# Reading a nanobody interface on ketosteroid isomerase

The target is a ketosteroid isomerase from Bradyrhizobium. The site combines a largely helical patch near its N-terminus with the loop at its C-terminal end.

Target sequence: MAPLPLANTEIVQFFRAWLDTFSGYVREVDYASARPLFHPDVLAFGTHNDVIPGLDQWVSSQWNNVWPKTTDFRFVFDQVTILASPDGTMATVVAPWTSTGYHPDGSSFPRPGRATMVFSKNRDGWLCVHSHMSLNRGVPQASHANRPVKAW

Starting nanobody: AVQLQASGGGFVQPGGSLRLSCAASGFTFSRFKMGWFRQAPGKEREFVSAISGSGGTTYYADSVKGRFTISRDNSKNTVYLQMNSLRAEDTATYYCAARFQPRSSGEEEKEYWGQGTQVTVSS

Predicted starting complex, target first:
């Protein structure tokens, strides 16, 4: 039986740095800096639809309802696994994460989840082409922080 | 050598319009968020507007929303600020700035500033 197609050290280091950078943009609510990390036609799973086609729709239907309304988004790097195709042109990141959610009265709760993110390499580097984010079982969907989108 | 050259300033009456341009060279323009800032004499420099590297996302200070429009043309390495319904309080030196958008923590942060262009709105 062939082993899991674990990414080599160079690809692992690249995606750990990518995850670090992306999580920082989530914490800052910095859409402008995060958008270039994704293919404009990226496919994502949403809360009420099976597939959200395209980055603009994903921002309007999911980022707007999550990033400003939560804090402390961080990947659990000890539990990150990165897989790669044999030719190194596709990669899959399997990454649990944590964040902080807020009730309407302002009290906080742990908001952990997991991500599967699929990347394709083009001439200019790696772009995320699919993202599946889900909450751990029992975590409330709604969160009620109200942080502004970063302008600069 | 990096250059950001702002132009298009001048004198205008209240209610008038101006279009500022900022031509960039010496860096990969589409990798940089572009911004406009302004500074009146005796005041601190303040944020006016910003636009993402792709042009897909724009931001405005509350004082200029609805009157100013930022845009960019990545084929010309140029960012623009269309300023309509100008007021005396818009009088300032306007500066363009570029801030690098890292795609990984291994990339260095970079920020560049232009020399500015004067906008004067008669009181």
């Amino acid at each position: 039986m062939a082993p899991l197609p674990l990414a080599n050290t160079e690809i692992v280091q690249f995606f750990r740095a990518w995850l670090d950078t992306f999580s920082g943009y989530v914490r800052e609510v910095d859409y402008a800096s995060a958008r270039p990390l994704f293919h404009p036609d990226v496919l994502a799973f949403g809360t009420h639809n099976d597939v959200i086609p395209g980055l603009d729709q994903w921002v309007s239907s999911q980022w707007n309802n999550v990033w400003p309304k939560t804090t402390d988004f961080r990947f659990v790097f000890d539990q990150v696994t990165i897989l790669a195709s044999p030719d190194g042109t596709m990669a899959t990141v399997v990454a649990p994460w944590t964040s902080t959610g807020y009730h309407p009265d302002g009290s906080s709760f742990p908001r952990p989840g997991r991500a599967t993110m699929v990347f394709s390499k083009n001439r200019d580097g790696w772009l995320c082409v699919h993202s599946h984010m889900s909450l751990n079982r029992g975590v409330p969907q709604a969160s009620h922080a109200n942080r502004p989108v970063k302008a600069w | 050598a990096v250059q950001l050259q702002a132009s298009g300033g001048g004198f205008v009456q209240p209610g008038g319009s101006l279009r500022l341009s900022c031509a960039a060279s010496g860096f990969t323009f589409s990798r940089f968020k572009m911004g406009w800032f302004r500074q009146a004499p005796g005041k601190e420099r303040e944020f006016v507007s910003a636009i993402s590297g792709s042009g897909g996302t724009t931001y405005y200070a509350d004082s200029v929303k609805g009157r100013f429009t930022i845009s960019r043309d990545n084929s010309k390495n140029t960012v623009y600020l269309q300023m309509n319904s100008l007021r005396a309080e818009d009088t300032a030196t306007y500066y363009c700035a570029a801030r690098f958008q890292p795609r990984s923590s291994g990339e260095e942060e970079k920020e560049y500033w232009g020399q500015g262009t004067q906008v004067t709105v008669s009181s």

All structures and binding outcomes here are computational estimates, with nothing measured experimentally. Numbering runs sequentially along each chain and follows no antibody scheme.

At the start, nanobody residues K33, F37, F47, A50, A97 and R99 surround the target's terminal W152, while CDR3 stretches along the helices. Each mutant is made from, and compared with, the parent sequence, meaning the best design so far. Mutations are always in the nanobody, and target residues are labelled as such.

## CDR3 and the end of CDR1

E109R reverses the charge of a CDR3 glutamate that has no consistent contact with the target. The mutant ranks about the same, and the parent sequence stays. R109 only grazes target E28, probably too loosely for the opposite charges to matter much.

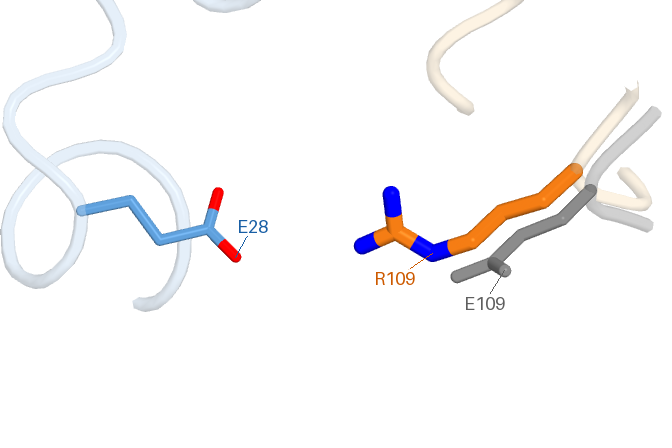
E109R near target E28, with the old side chain in gray, the new one in orange and the target in blue. In every panel, a dashed line is a polar contact in that particular model; some don't hold up in repeat predictions, and the text doesn't count them.

G35F/G106F replaces a CDR1 glycine that brushes target W152 and a CDR3 glycine that brushes target A17. Predicted binding is far weaker, and no reliable bound arrangement emerges. Either ring could crowd its surroundings or restrict a backbone that needs glycine's flexibility, but the two effects cannot be separated.

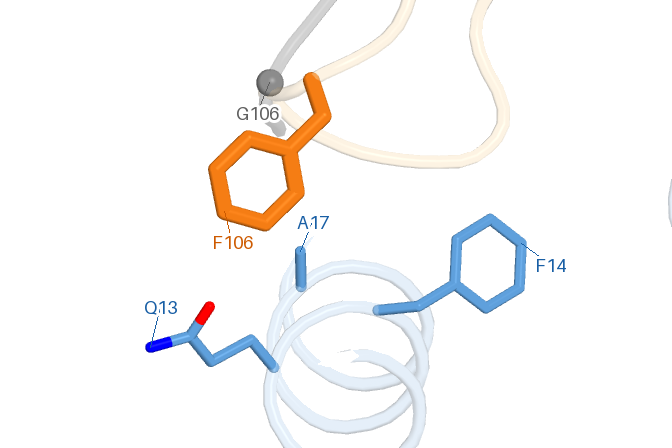
G106F beside target Q13, F14 and A17.

Q101V/E109R pairs the earlier charge reversal with a change to CDR3 Q101, which hydrogen-bonds to the backbone of target A32 and rests against target S33. The result is a large predicted gain, and this becomes the parent sequence.

V101 keeps the contact with target S33 but gives up the hydrogen bond. R109 lightly touches target Y25 and E28, and CDR2 T57 now meets target A32. Since E109R alone changes little, valine is the likely driver, though the two may cooperate. A short, nonpolar side chain may let the surfaces settle together without the cost of burying an amide.

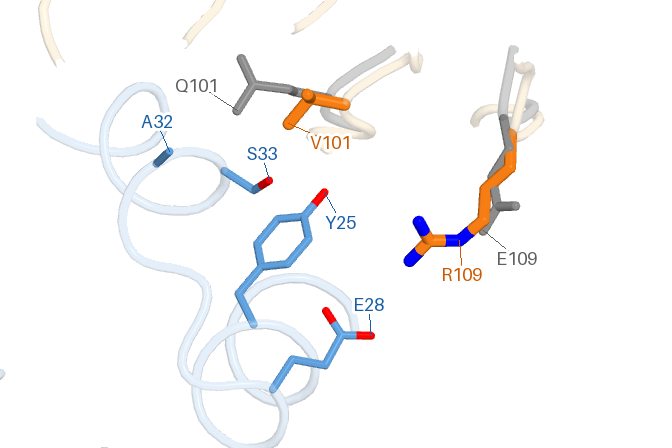
Q101V/E109R with target Y25, E28, A32 and S33.

## CDR2 and the target's C-terminal loop

T57F puts an aromatic ring in place of the threonine lying against target A32. It ranks far worse. F57 reaches target A32 and R35, nanobody K33 gains a hydrogen bond to target S33, and nanobody S104 engages target A17 and T21. These added contacts do not explain the loss, and they show that touching more of the target need not improve a design.

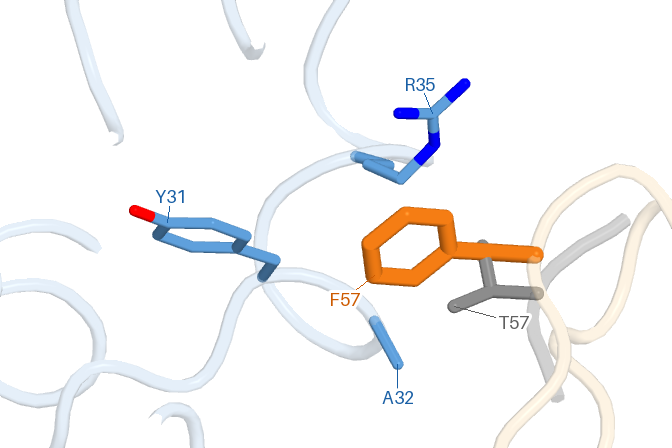
T57F next to target Y31, A32 and R35.

At the base of CDR3, A97I enlarges an alanine that sits against target W152. This brings a large predicted loss, with no dependable placement of the nanobody. Alanine's methyl group probably leaves room for the indole ring that a branched isoleucine would take away.

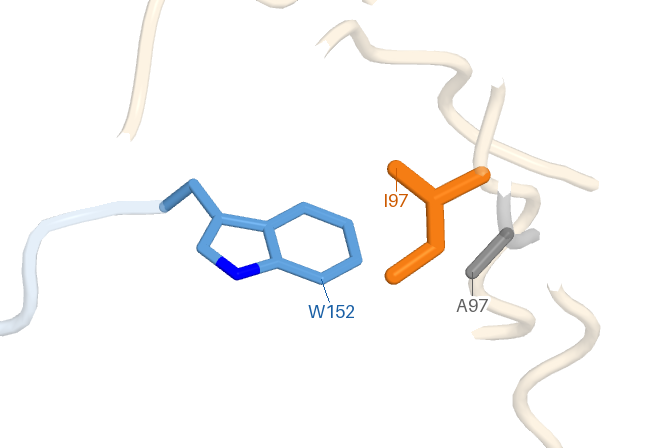
A97I and target W152.

Y59F removes the hydroxyl from a CDR2 tyrosine that contacts target A32, V149 and A151. Predicted binding is stronger, so F59 joins V101 and R109 in the parent sequence. The ring keeps those partners and adds target K150. Among these mostly nonpolar neighbours, phenylalanine may fit more closely because it has no hydroxyl needing water or a hydrogen-bond partner.

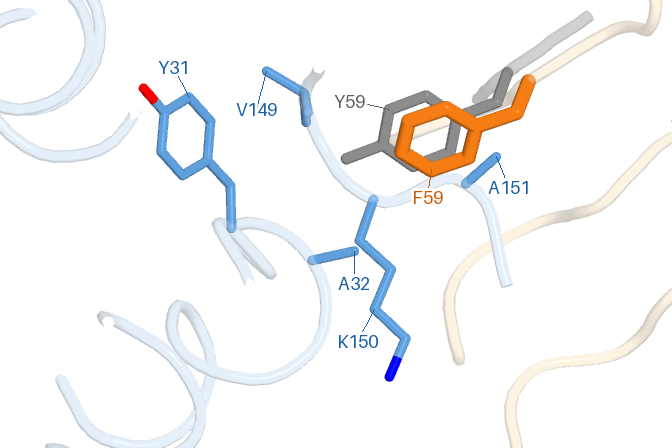
Y59F among target Y31, A32, V149, K150 and A151.

## CDR3 on and beside the helices

V101F/E111D enlarges the valine on target S33 and shortens a CDR3 glutamate with no regular target partner. The mutant is a far poorer predicted binder, and its position on the target is uncertain. The ring may be too large for position 101, although E111D could also contribute.

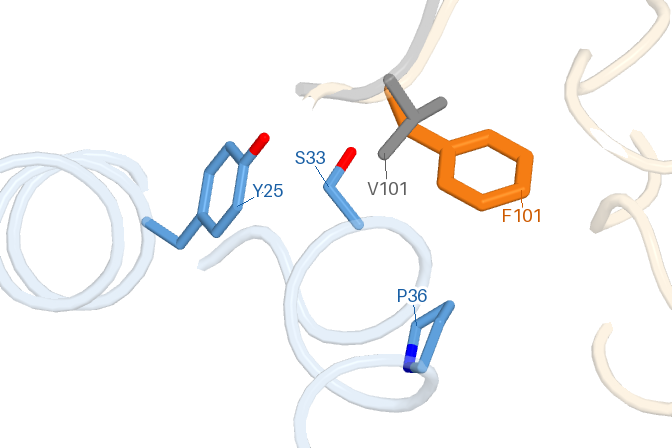
V101F with target Y25, S33 and P36.

E107H/E111D changes two CDR3 glutamates, neither in lasting contact with the target. It ranks far worse. The new residues also stay off the target, while nanobody R109 forms a salt bridge with target E28 and approaches the like charge of target K150. A shift in the loop is plausible, but the contacts give no clear cause and single out neither mutation.

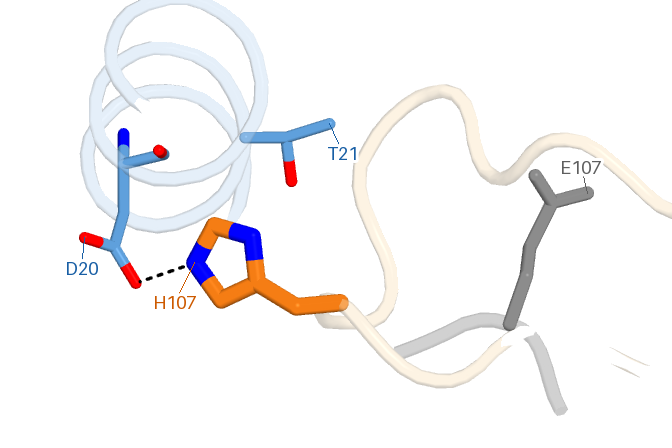
E107H near target D20 and T21, with the parent nanobody superimposed on the mutant's pose.

## CDR1 and CDR2

T57F is tried again, now alongside F59, replacing the same threonine on target A32. The mutant ranks worse than its parent sequence. F57 once more contacts target A32 and R35. Losses in both backgrounds suggest that a compact side chain suits this position better than a ring, though the contacts do not show why.

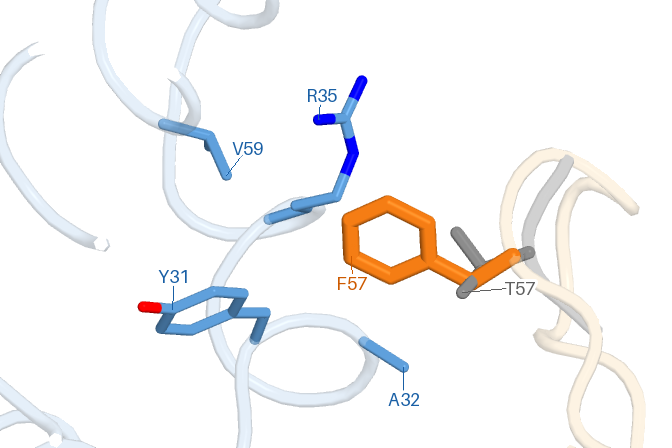
T57F with target Y31, A32, R35 and V59.

K33L removes a CDR1 lysine that forms a salt bridge with target D30, leans on target W152 and lies near the positive charge of target K150. Predicted binding is much weaker. Leucine still touches target W152, but the salt bridge is gone, nanobody T57 leaves target A32, and nanobody R109 comes near target K150. The charge pair appears to be worth more than any repulsion relieved by removing the lysine.

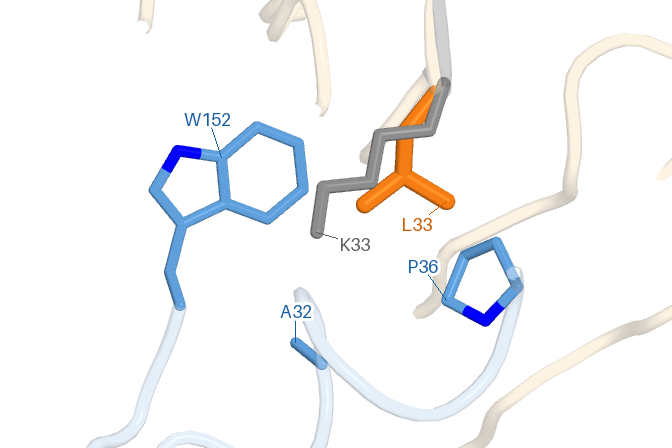
K33L beside target A32, P36 and W152, with the parent nanobody overlaid on the mutant's pose.

Also in CDR1, R31S replaces an arginine that makes no persistent target contact. A large predicted loss follows. Serine likewise has no partner, and nanobody R103 gains a hydrogen bond to the backbone of target P36. The contacts leave this result unexplained; an effect on loop shape or overall charge is possible.

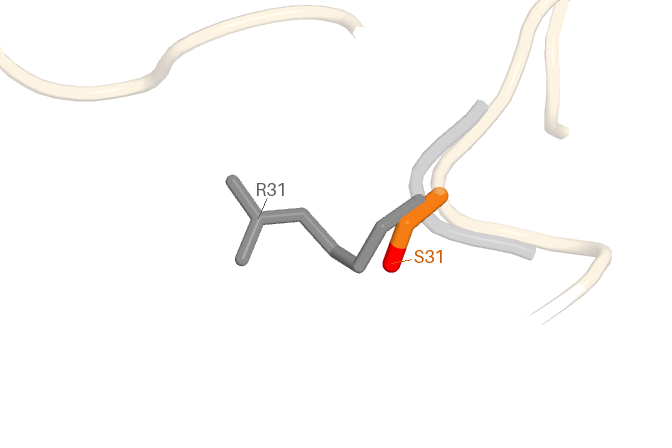
R31S, with no target residue near enough to be drawn.

G55D adds an acidic side chain at a CDR2 glycine that does not normally meet the target. This makes a poorer predicted binder. D55 forms a salt bridge with target R35, nanobody S54 meets target P36, and nanobody K33 hydrogen-bonds to target S33, but T57 loses its contact with target A32. The new charge pair may not repay the cost of shifting the loop or giving up glycine's backbone freedom.

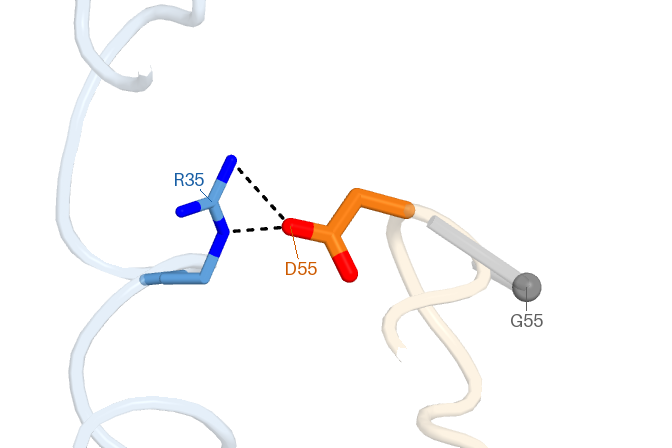
G55D and target R35, with the parent nanobody placed onto the mutant's pose.

F59D exchanges the ring spanning target A32, V149, K150 and A151 for a short carboxylate. It ranks far worse and yields no convincing complex. Despite the nearby lysine, this patch seems to favor nonpolar surface, which fits phenylalanine ranking above both tyrosine and aspartate.

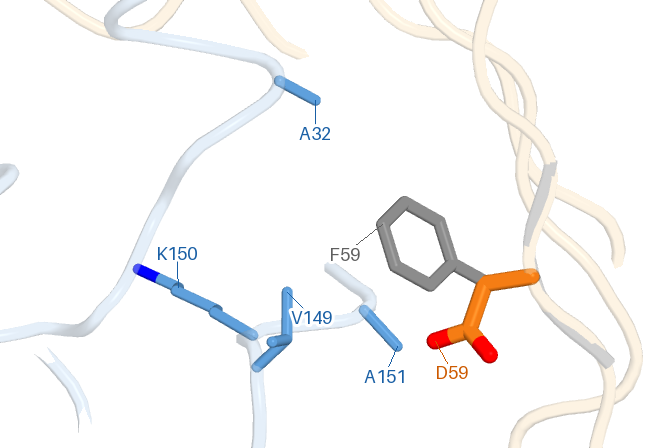
F59D superimposed on the parent's pose, with target A32, V149, K150 and A151.

## Across the helical patch and the tryptophan pocket

T57F/V101F places rings at the positions touching target A32 and S33, respectively. The predicted loss is large. F57 now lies against target Y31, R35 and V59, and F101 against target S33 and P36. Target A32 loses nanobody F59 and meets nanobody S52, suggesting that the added bulk displaces CDR2. Because T57F is unfavorable alone, the share due to V101F remains unknown.

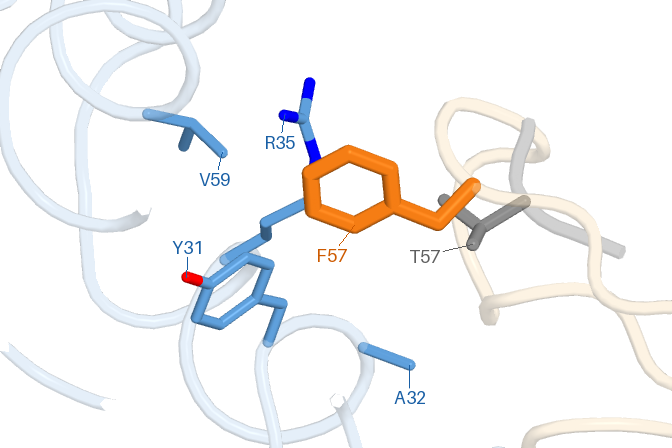
T57F in the double mutant, near target Y31, A32, R35 and V59.

A50F/R103F alters a CDR2 alanine against target W152 and a CDR3 arginine against target L37. Predicted binding is far weaker, with no well-defined docking arrangement. A ring at position 50 could occupy space the tryptophan needs, but replacing the flexible, charged R103 might matter as much.

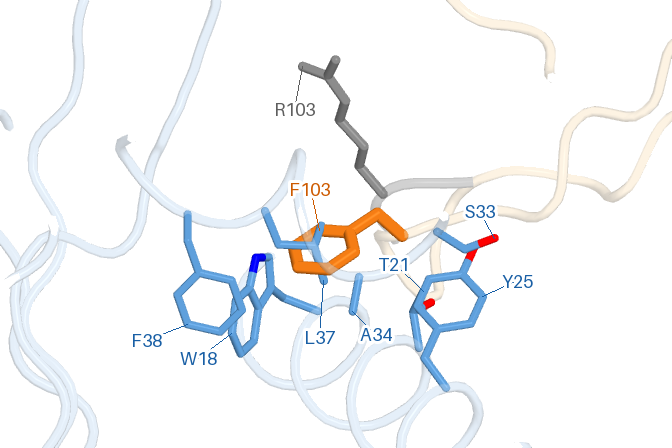
R103F overlaid on the parent's pose, among target W18, T21, Y25, S33, A34, L37 and F38.

F59Y/S104D restores the hydroxyl to the ring on target A32, V149, K150 and A151, and puts a charge in place of a CDR3 serine that skims target A17 and T21. The pair ranks far worse. Y59 loses target K150, while D104 rests on target A17. The earlier Y59F result suggests that tyrosine accounts for some of the loss, and a carboxylate against alanine may add to it.

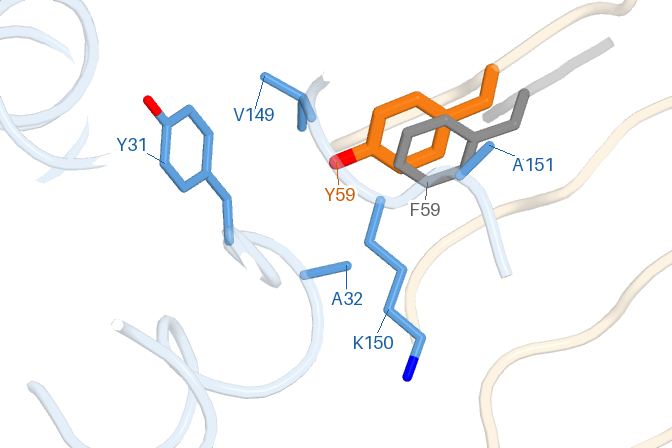
F59Y with target Y31, A32, V149, K150 and A151.

M34H/R99P changes a CDR1 methionine in marginal contact with target W152, along with a CDR3 arginine near target K150 that both lies against that tryptophan and hydrogen-bonds to its backbone. The mutant is a much poorer predicted binder and cannot be placed reliably. Proline cannot donate a hydrogen bond and may distort CDR3, while histidine could disturb the nanobody's core, so either might be responsible.

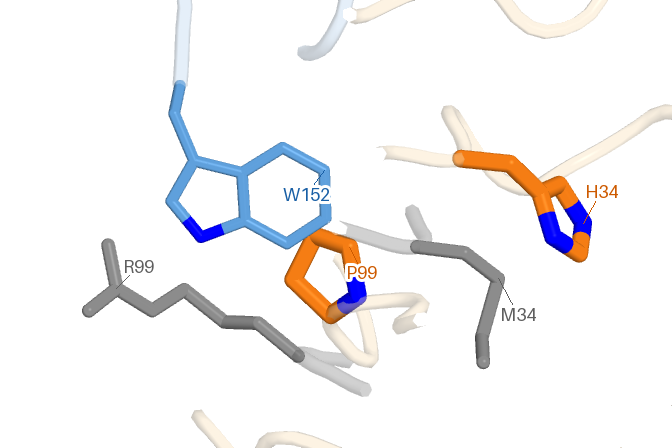
R99P and M34H around target W152.

S105P replaces a CDR3 serine whose backbone hydrogen-bonds to target T21 and to the backbone of target A17. Predicted binding is much weaker, and no trustworthy bound structure results. Proline lacks a backbone NH and restricts the chain's angles, so it probably disrupts the way this loop meets the helix.

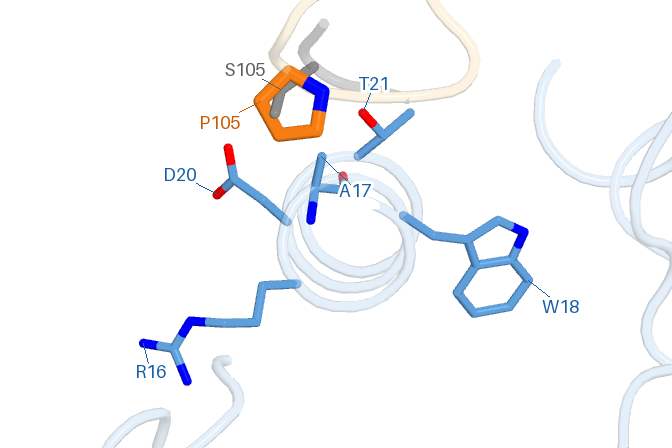
S105P placed onto the parent's pose, with target R16, A17, W18, D20 and T21.

## What the site asks of a binder

The best design overall is Y59F/Q101V/E109R. It ranks far better than the starting nanobody, and its interface is predicted with moderate confidence.

Final nanobody: AVQLQASGGGFVQPGGSLRLSCAASGFTFSRFKMGWFRQAPGKEREFVSAISGSGGTTFYADSVKGRFTISRDNSKNTVYLQMNSLRAEDTATYYCAARFVPRSSGEERKEYWGQGTQVTVSS

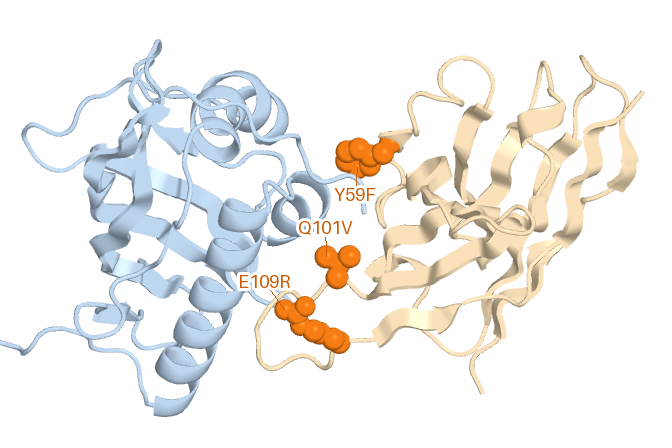
The final complex, with the target in pale blue, the nanobody in pale orange and the side chains changed by Y59F/Q101V/E109R as orange spheres.

The predictions favor a pocket for target W152, lined by aromatic F37 and F47, small A50 and A97, and the long side chains of K33 and R99. Single mutations support keeping position 97 small and keeping K33 to pair with target D30. The evidence for A50 and R99 comes from double mutants, and the two framework rings are untested.

Beside the pocket, the preferred side chains are a nonpolar ring at 59, compact threonine at 57 and a short hydrophobic residue at 101. CDR3 should keep the backbone shape that lets P102 hydrogen-bond to target Y25 and S105 to target A17 and T21, with R103 against target L37. R109 is carried along without a clear benefit of its own.

The predictions disfavor extra bulk around the tryptophan or at 57, an acidic residue at 55 or 59, and proline at 105. They also caution against treating a residue such as nanobody R31 as free to change because it lacks contacts, or assuming that a new salt bridge makes a better design.